Mutations at the interface between a minibinder and ribosomal protein uL14

The binder covered a surface of eukaryotic large ribosomal subunit protein uL14 formed by several strands and their adjoining loops, where nonpolar side chains lay among polar and basic ones. Every structure and binding outcome described here was computed, and none was measured.

Target sequence: MPNLSGRGGSSGAKFRISLGLPVGAVINCADNTGAKNLYIISVKGIKGRLNRLPAAGVGDMVMATVKKGKPELRKKVHPAVVIRQRKSYRRKDGVFLYFEDNAGVIVNNKGEMKGSAITGPVAKECADLWPRIASNAGSIA

Starting sequence of the 66-residue minibinder: EGIVFTPELAERMREALIDLGVSDKDAEKLVKEMRELKEKYGDIMSFHDIMIIVFKRALKILDENQ

Folding the sequences together gives this model.
């Protein structure tokens, strides 16, 4: 049996999920910074695919702009992490799941949250990768 | 990074810029600038960095038009 972590052309141990949030997607901002939404402008670490803009899923760091929110947050580019996605995806145990909305939280380049609180659940995939987000999560799904 | 700037990618980028709120003309200019950045700096600048530059310019255009 091939190593499950070596899916297709990869030699490393990775579990890939379906990515629901391309560049141009608008997601809710679930933190208490004063941002209401985040417009995704770039996805960190994604190499290009032919003919496609990069896309993000839960646990990915993106660069985003705030379209609605406090004036000091708008018209700037912020790092953010996706914490929920509507697009269903498969977990390692074979369970498929989705969230009721698409959401992210603003962070610095180290993954430390700008806000102190998160509204709604945080996907386990995100919590496993981002301890500072996990520590501010009220629930992890 | 190894992204190829195809006509199809350029069209997807143009669509995203229009969705952000820039005019068709400004979106065409920004896609041209993106191609130029990739050609000139693609060896030392990631696609991620190029995307950030292009979208920051788009935001400046939107701010100036308000």
């Amino acid at each position: 049996m091939p190593n499950l972590s070596g899916r297709g052309g990869s030699s490393g141990a990775k579990f890939r999920i379906s990515l629901g949030l391309p560049v141009g997607a608008v997601i809710n901002c679930a933190d208490n910074t004063g941002a209401k939404n985040l417009y995704i402008i770039s996805v960190k670490g994604i190499k290009g695919r032919l003919n496609r803009l990069p896309a993000a899923g839960v646990g990915d760091m993106v660069m985003a702009t705030v379209k609605k929110g406090k004036p000091e947050l708008r018209k700037k580019v912020h790092p953010a992490v996706v914490i929920r996605q509507r697009k269903s995806y498969r977990r390692k145990d074979g369970v498929f799941l989705y969230f009721e909305d698409n959401a992210g939280v603003i962070v610095n380049n180290k993954g430390e949250m700008k806000g102190s609180a998160i509204t709604g659940p945080v996907a386990k995939e995100c919590a496993d990768l981002w301890p500072r987000i996990a520590s501010n999560a009220g629930s992890i799904a | 990074e190894g992204i190829v700037f195809t006509p199809e990618l350029a069209e997807r980028m143009r669509e995203a810029l229009i969705d952000l709120g820039v005019s068709d003309k400004d979106a065409e200019k920004l896609v041209k600038e993106m191609r130029e950045l990739k050609e000139k700096y693609g060896d030392i600048m990631s696609f991620h960095d190029i995307m950030i530059i292009v979208f920051k310019r788009a935001l400046k255009i939107l701010d100036e038009n308000q």

The binder met this surface with its N-terminal loop and its first and third helices. Each candidate was made from, and compared with, the best design so far, termed the parent sequence.

The first candidate carried Ala16Leu in helix 1, where alanine's backbone had hydrogen bonded to target Tyr39. Modelling suggested essentially unchanged binding, and the mutation was not kept. Leucine preserved that bond and reached target Val23 and Leu53, but binder Glu8, Phe47 and Phe55 lost contacts, perhaps cancelling the gain.

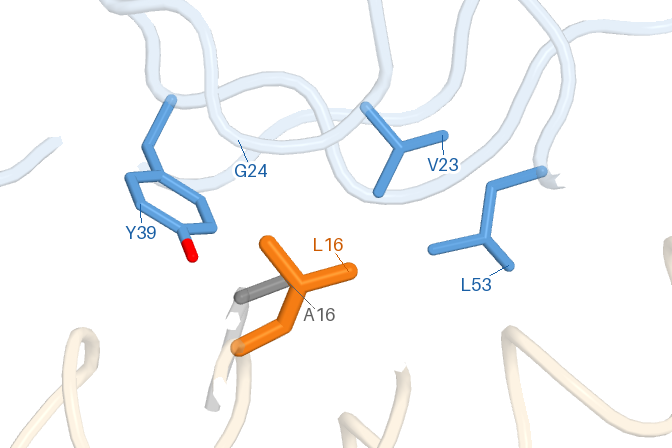
Ala16Leu near target Val23, Tyr39 and Leu53, with the old side chain gray, the new one orange and target residues blue. Dashes in these pictures mark polar contacts in a single prediction; a bond that most other predictions lack is treated as absent in the text.

Arg12Glu/Leu20Phe altered helix 1 residues that had rested against target Leu53 and Tyr39, respectively. The model suggested enhanced recognition, and this became the parent sequence. Glu12 formed a salt bridge with target Arg52 and a hydrogen bond to the Leu53 backbone, while Phe20 extended from target Tyr39 to Thr65 and Lys67. Either charge complementarity or the broader aromatic surface could have been responsible.

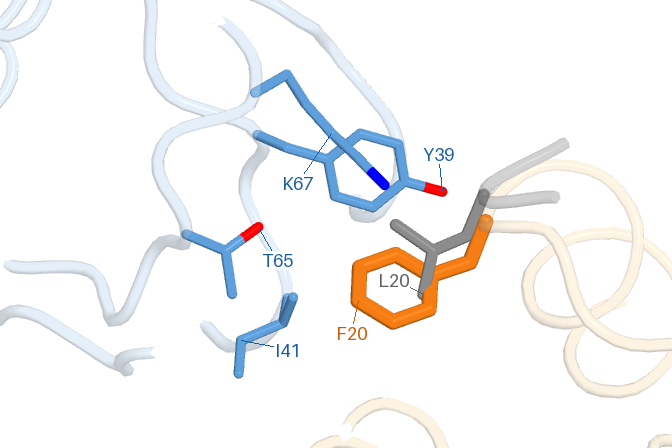
Leu20Phe beside target Tyr39, Ile41, Thr65 and Lys67.

Ile3Val/Phe55Trp shortened a loop residue lying on target Leu50 and enlarged a helix 3 residue lying on target Val23 and Ile41. The pair was predicted to hurt binding severely and was discarded. Val3 only grazed Leu50. Trp55 exchanged Val23 for target Tyr39 and hydrogen bonded to the Ile41 backbone, but binder Phe20 and His48 lost contacts, suggesting that the bulkier ring disturbed its neighbours.

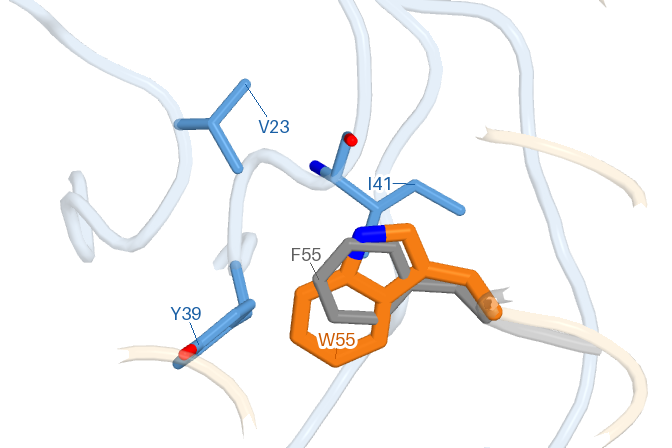
Phe55Trp beside target Val23, Tyr39 and Ile41.

Asp19Val/Leu59Arg replaced a helix 1 hydrogen bond partner of target Tyr39 and a helix 3 residue touching target Lys75. The computed interface was far worse than that of the parent sequence, which was retained. No reliable pose emerged, so repulsion between Arg59 and the target's lysines, or loss of the hydrogen bond, remained conjectures.

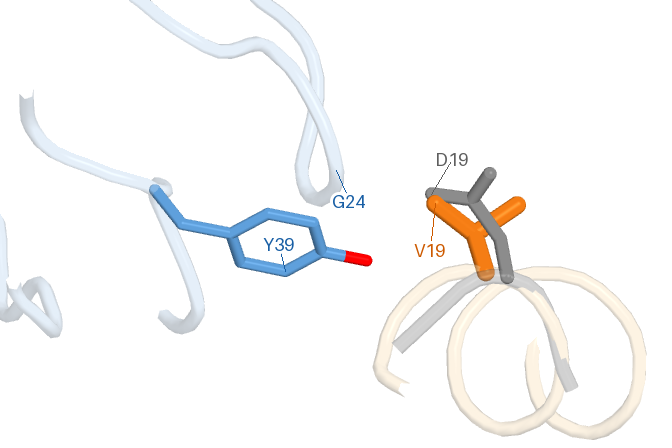
Asp19Val, overlaid on the parent pose, near target Gly24 and Tyr39.

In Leu9His/Phe20Val, the helix 1 leucine had lain along target Asn51, Arg52 and Leu53, and the phenylalanine against target Tyr39, Thr65 and Lys67. The predicted interaction lost much of its strength, and neither mutation was kept. The binder could not be placed with confidence, plausibly because nonpolar packing had been reduced at both ends of the helix.

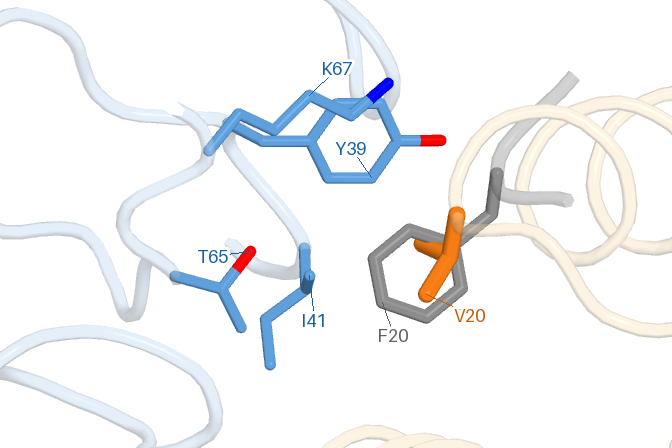
Phe20Val beside target Tyr39, Ile41, Thr65 and Lys67.

Glu12Arg/Asp19Asn removed the carboxylates that engaged target Arg52 and Tyr39. The variant was predicted to be about as good a binder as the parent sequence, which stayed in place. Arg12 touched only target Leu53 and Asn19 scarcely reached Tyr39, while binder Thr6 and Glu8 regained target Asn51. The salt bridge thus seemed dispensable here, pointing to Phe20 as the likelier source of the earlier gain.

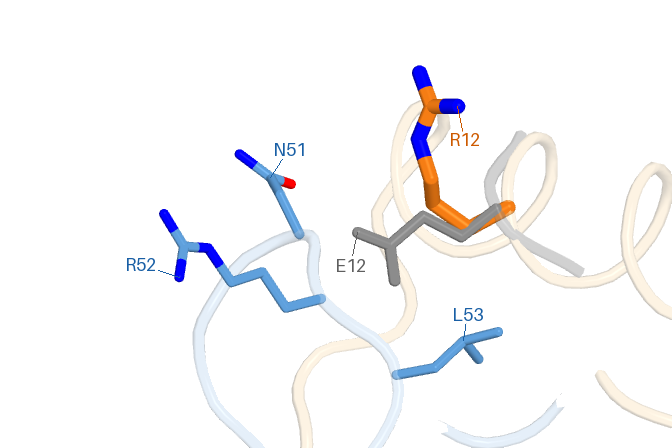
Glu12Arg beside target Asn51, Arg52 and Leu53.

Phe20Leu/Met51Gly removed the ring spanning target Tyr39, Thr65 and Lys67, along with a helix 3 side chain covering target Val23 and Leu53. Modelling suggested much poorer binding, and the candidate was dropped. It had no dependable pose. Because Leu20 had supported one in the starting design, suspicion fell on glycine, which offers no side chain for packing and tends to destabilize helices.

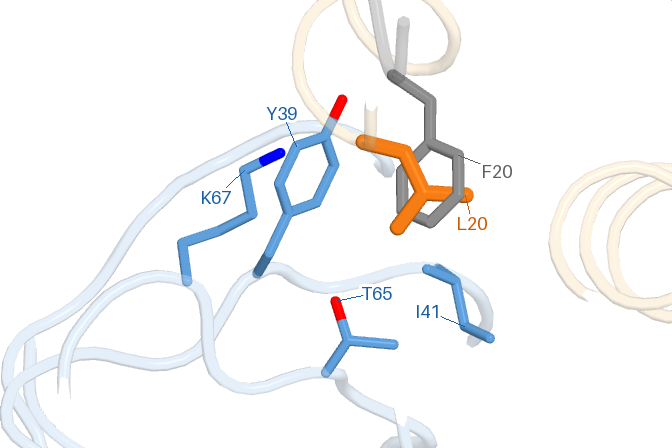
Phe20Leu beside target Tyr39, Ile41, Thr65 and Lys67.

Asp19Gln/Met51Phe lengthened the partner of target Tyr39 and put a ring where methionine had met target Val23 and Leu53. The model suggested greatly hindered recognition, so the parent sequence stood. Gln19 made no lasting contact, Phe51 kept only Val23, and the binder shifted, its N-terminal loop leaving target Leu50. A rigid ring may have fitted poorly where flexible methionine could adapt.

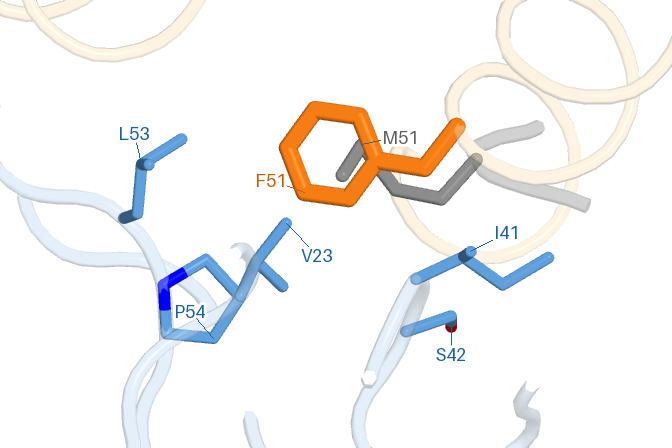
Met51Phe among target Val23, Ile41, Ser42 and Leu53.

Ala16Leu was then tried alongside Glu12 and Phe20, again replacing an alanine whose backbone bonded to target Tyr39. It was predicted to help binding and entered the parent sequence. Leu16 settled against target Val23 and Leu53, probably burying more nonpolar surface, although the backbone bond and some packing elsewhere disappeared. Leucine had reached the same residues earlier without benefit, so its value apparently depended on its neighbours in a way the contacts did not explain.

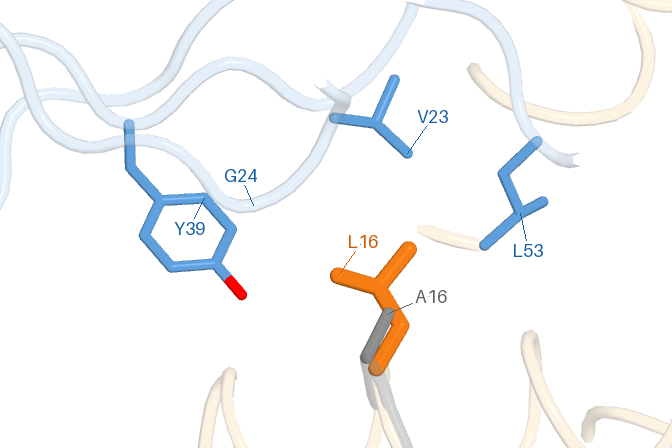
Ala16Leu near target Val23, Gly24, Tyr39 and Leu53.

Met13Gln/Phe55Trp changed a helix 1 residue that brushed target Leu53 and the ring seated on target Ile41. The computed interface was much poorer, and the candidate was set aside. No trustworthy pose was found. Both Trp55 variants had now fared badly, consistent with limited room, although neither isolated that mutation.

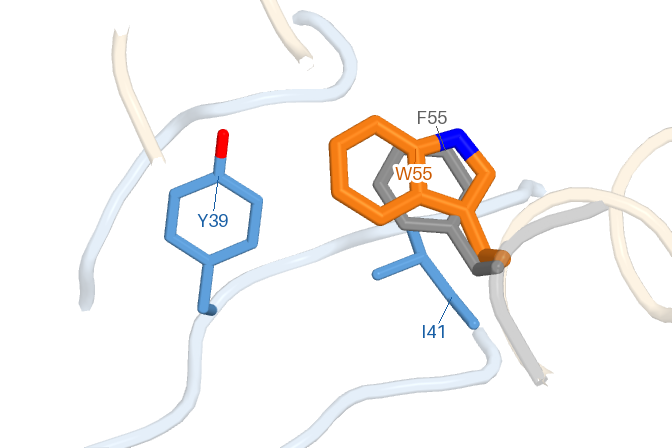
Phe55Trp, overlaid on the parent pose, near target Tyr39 and Ile41.

Glu1Asp/Ile3Val shortened loop residues that only skimmed target Ile46 and Leu50, respectively. The predicted interaction gained strength, and both mutations were carried forward. Asp1 now rested on Ile46, while Val3 lightly touched target Leu50 and Asn51. These small changes did not fully explain the gain, but they suggested that Val3 had been the lesser problem in Ile3Val/Phe55Trp.

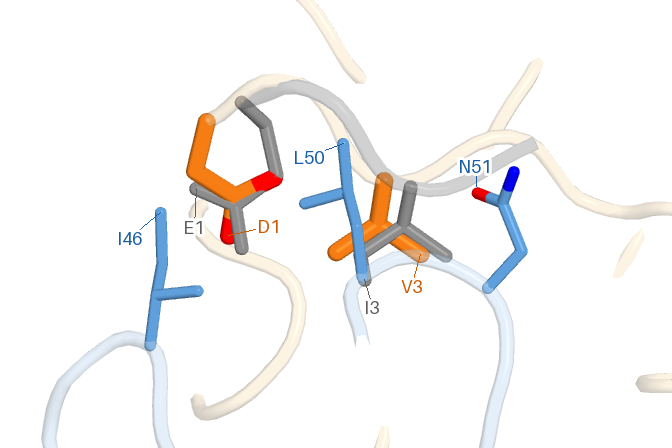
Glu1Asp/Ile3Val near target Ile46, Leu50 and Asn51.

Leu9Asp/Ile52Val altered the leucine against target Arg52 and Leu53 and a helix 3 isoleucine against target Met63. The variant was predicted to be a far worse binder and was rejected. Val52 still met Met63, whereas Asp9 kept only Arg52, and binder Glu12 lost its bond to the Leu53 backbone. Position 9 therefore seemed to need nonpolar packing more than a charge complementary to arginine.

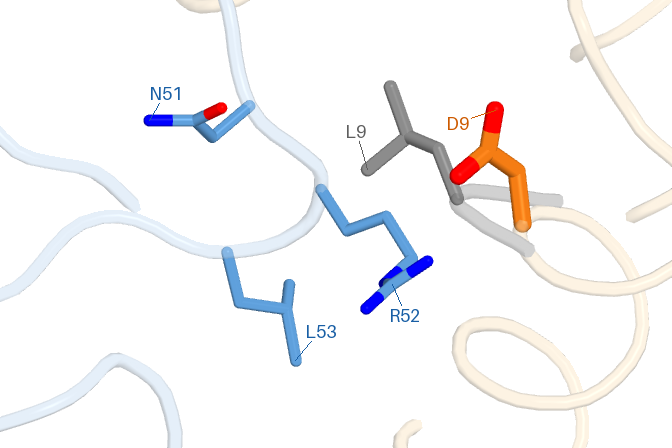
Leu9Asp beside target Asn51, Arg52 and Leu53.

Leu16Ala/Asp19Asn trimmed the side chain between target Val23 and Leu53 and neutralized the partner of target Tyr39. Modelling suggested far poorer binding, leaving the parent sequence unchanged. Ala16 made only its backbone bond to Tyr39, which Asn19 hardly touched. Since Asn19 had been tolerated in another background, loss of the leucine was the likelier cause.

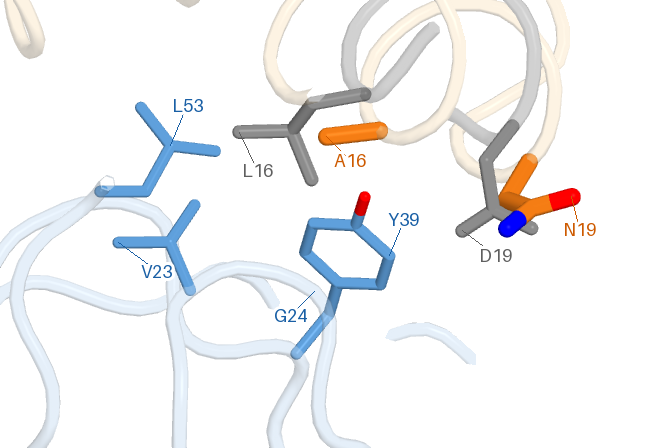
Leu16Ala/Asp19Asn near target Val23, Tyr39 and Leu53.

Phe55Glu, on its own, replaced the ring on target Ile41 with a carboxylate. The model suggested sharply hindered recognition, and the mutation was not adopted. The binder had no well-defined placement, presumably because burying a charge against this nonpolar strand residue was costly.

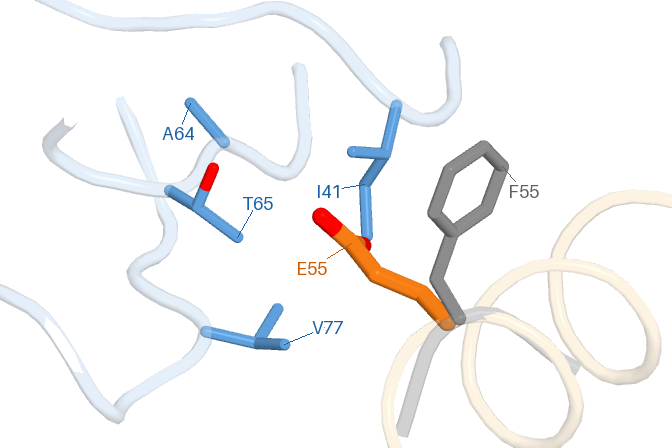
Phe55Glu, overlaid on the parent pose, near target Ile41, Thr65 and Val77.

In Met13Leu/His48Gln, methionine had made marginal contact with target Leu53, while the helix 3 histidine had hydrogen bonded to target Ser42 and the Val43 backbone and leaned on target Lys44 and Met63. The pair was predicted to hurt binding and was not retained. Leu13 engaged Leu53, and Gln48 kept the Val43 bond but lost the Ser42 bond and the packing on Lys44 and Met63. Glutamine apparently reproduced only part of the ring's role.

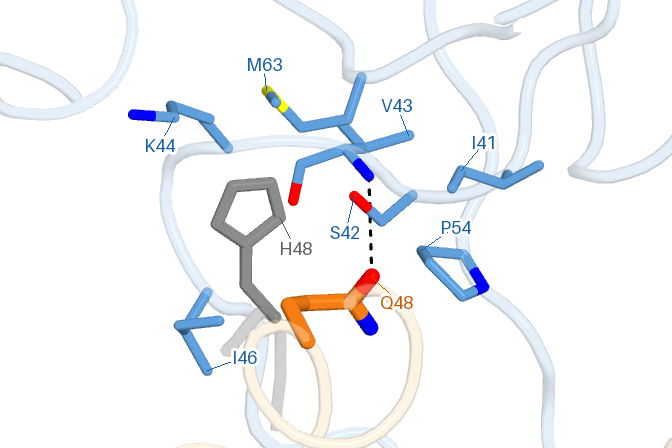
His48Gln among target Ser42, Val43, Lys44 and Met63.

Asp1Leu/Leu9Trp changed the terminal residue on target Ile46 and the leucine on target Arg52 and Leu53. The computed interface was far worse than that of the parent sequence, which was kept. Leu1 found no stable partner. Trp9 lay on target Asn51 and Arg52 but left Leu53, as did the hydrogen bond from binder Glu12, suggesting that the large ring fitted this loop poorly.

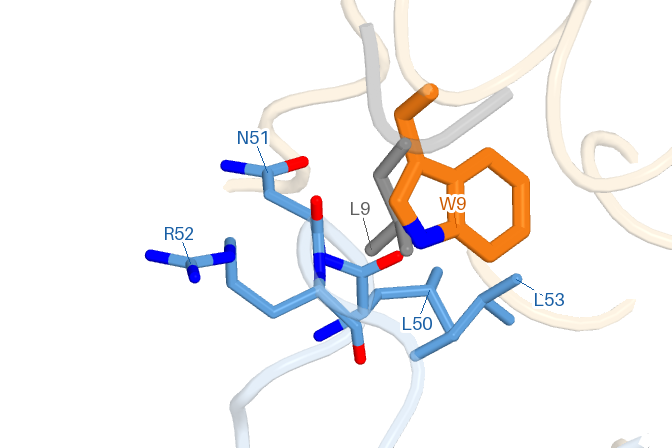
Leu9Trp beside target Leu50, Asn51, Arg52 and Leu53.

The best design overall carried Glu1Asp/Ile3Val/Arg12Glu/Ala16Leu/Leu20Phe. Its interface was modelled with confidence, and it was predicted to bind far better than the starting design.

Final sequence: DGVVFTPELAEEMRELLIDFGVSDKDAEKLVKEMRELKEKYGDIMSFHDIMIIVFKRALKILDENQ

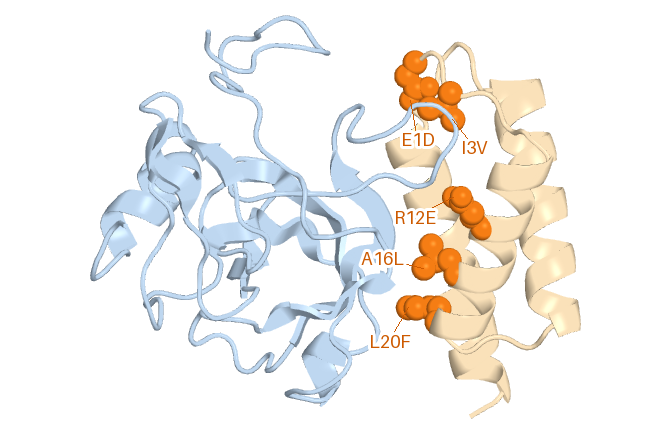
The final complex, with the target pale blue, the binder pale orange and side chains differing from the start as orange spheres.

Taken together, the predictions favored closely fitted nonpolar side chains: binder Leu9 and Leu16 on target Leu53, binder Leu16 and Met51 on target Val23, binder Phe55 on target Ile41, and binder Phe20 across target Tyr39, Thr65 and Lys67. Around this core they favored histidine at position 48, bonded to target Ser42 and Val43, and the shorter Asp1/Val3 pair in the binder's loop. Binder Glu12, Asp19 and Asp63 complemented target Arg52, Tyr39 and Lys75, although the first two could be replaced together without evident cost and the last was never varied. The predictions disfavored a charge in place of Phe55 and, on the less certain evidence of paired mutations, polar or oversized residues at position 9, smaller ones at 16 and 20, glycine or phenylalanine at 51, tryptophan at 55, and arginine at 59 beside the target's lysines.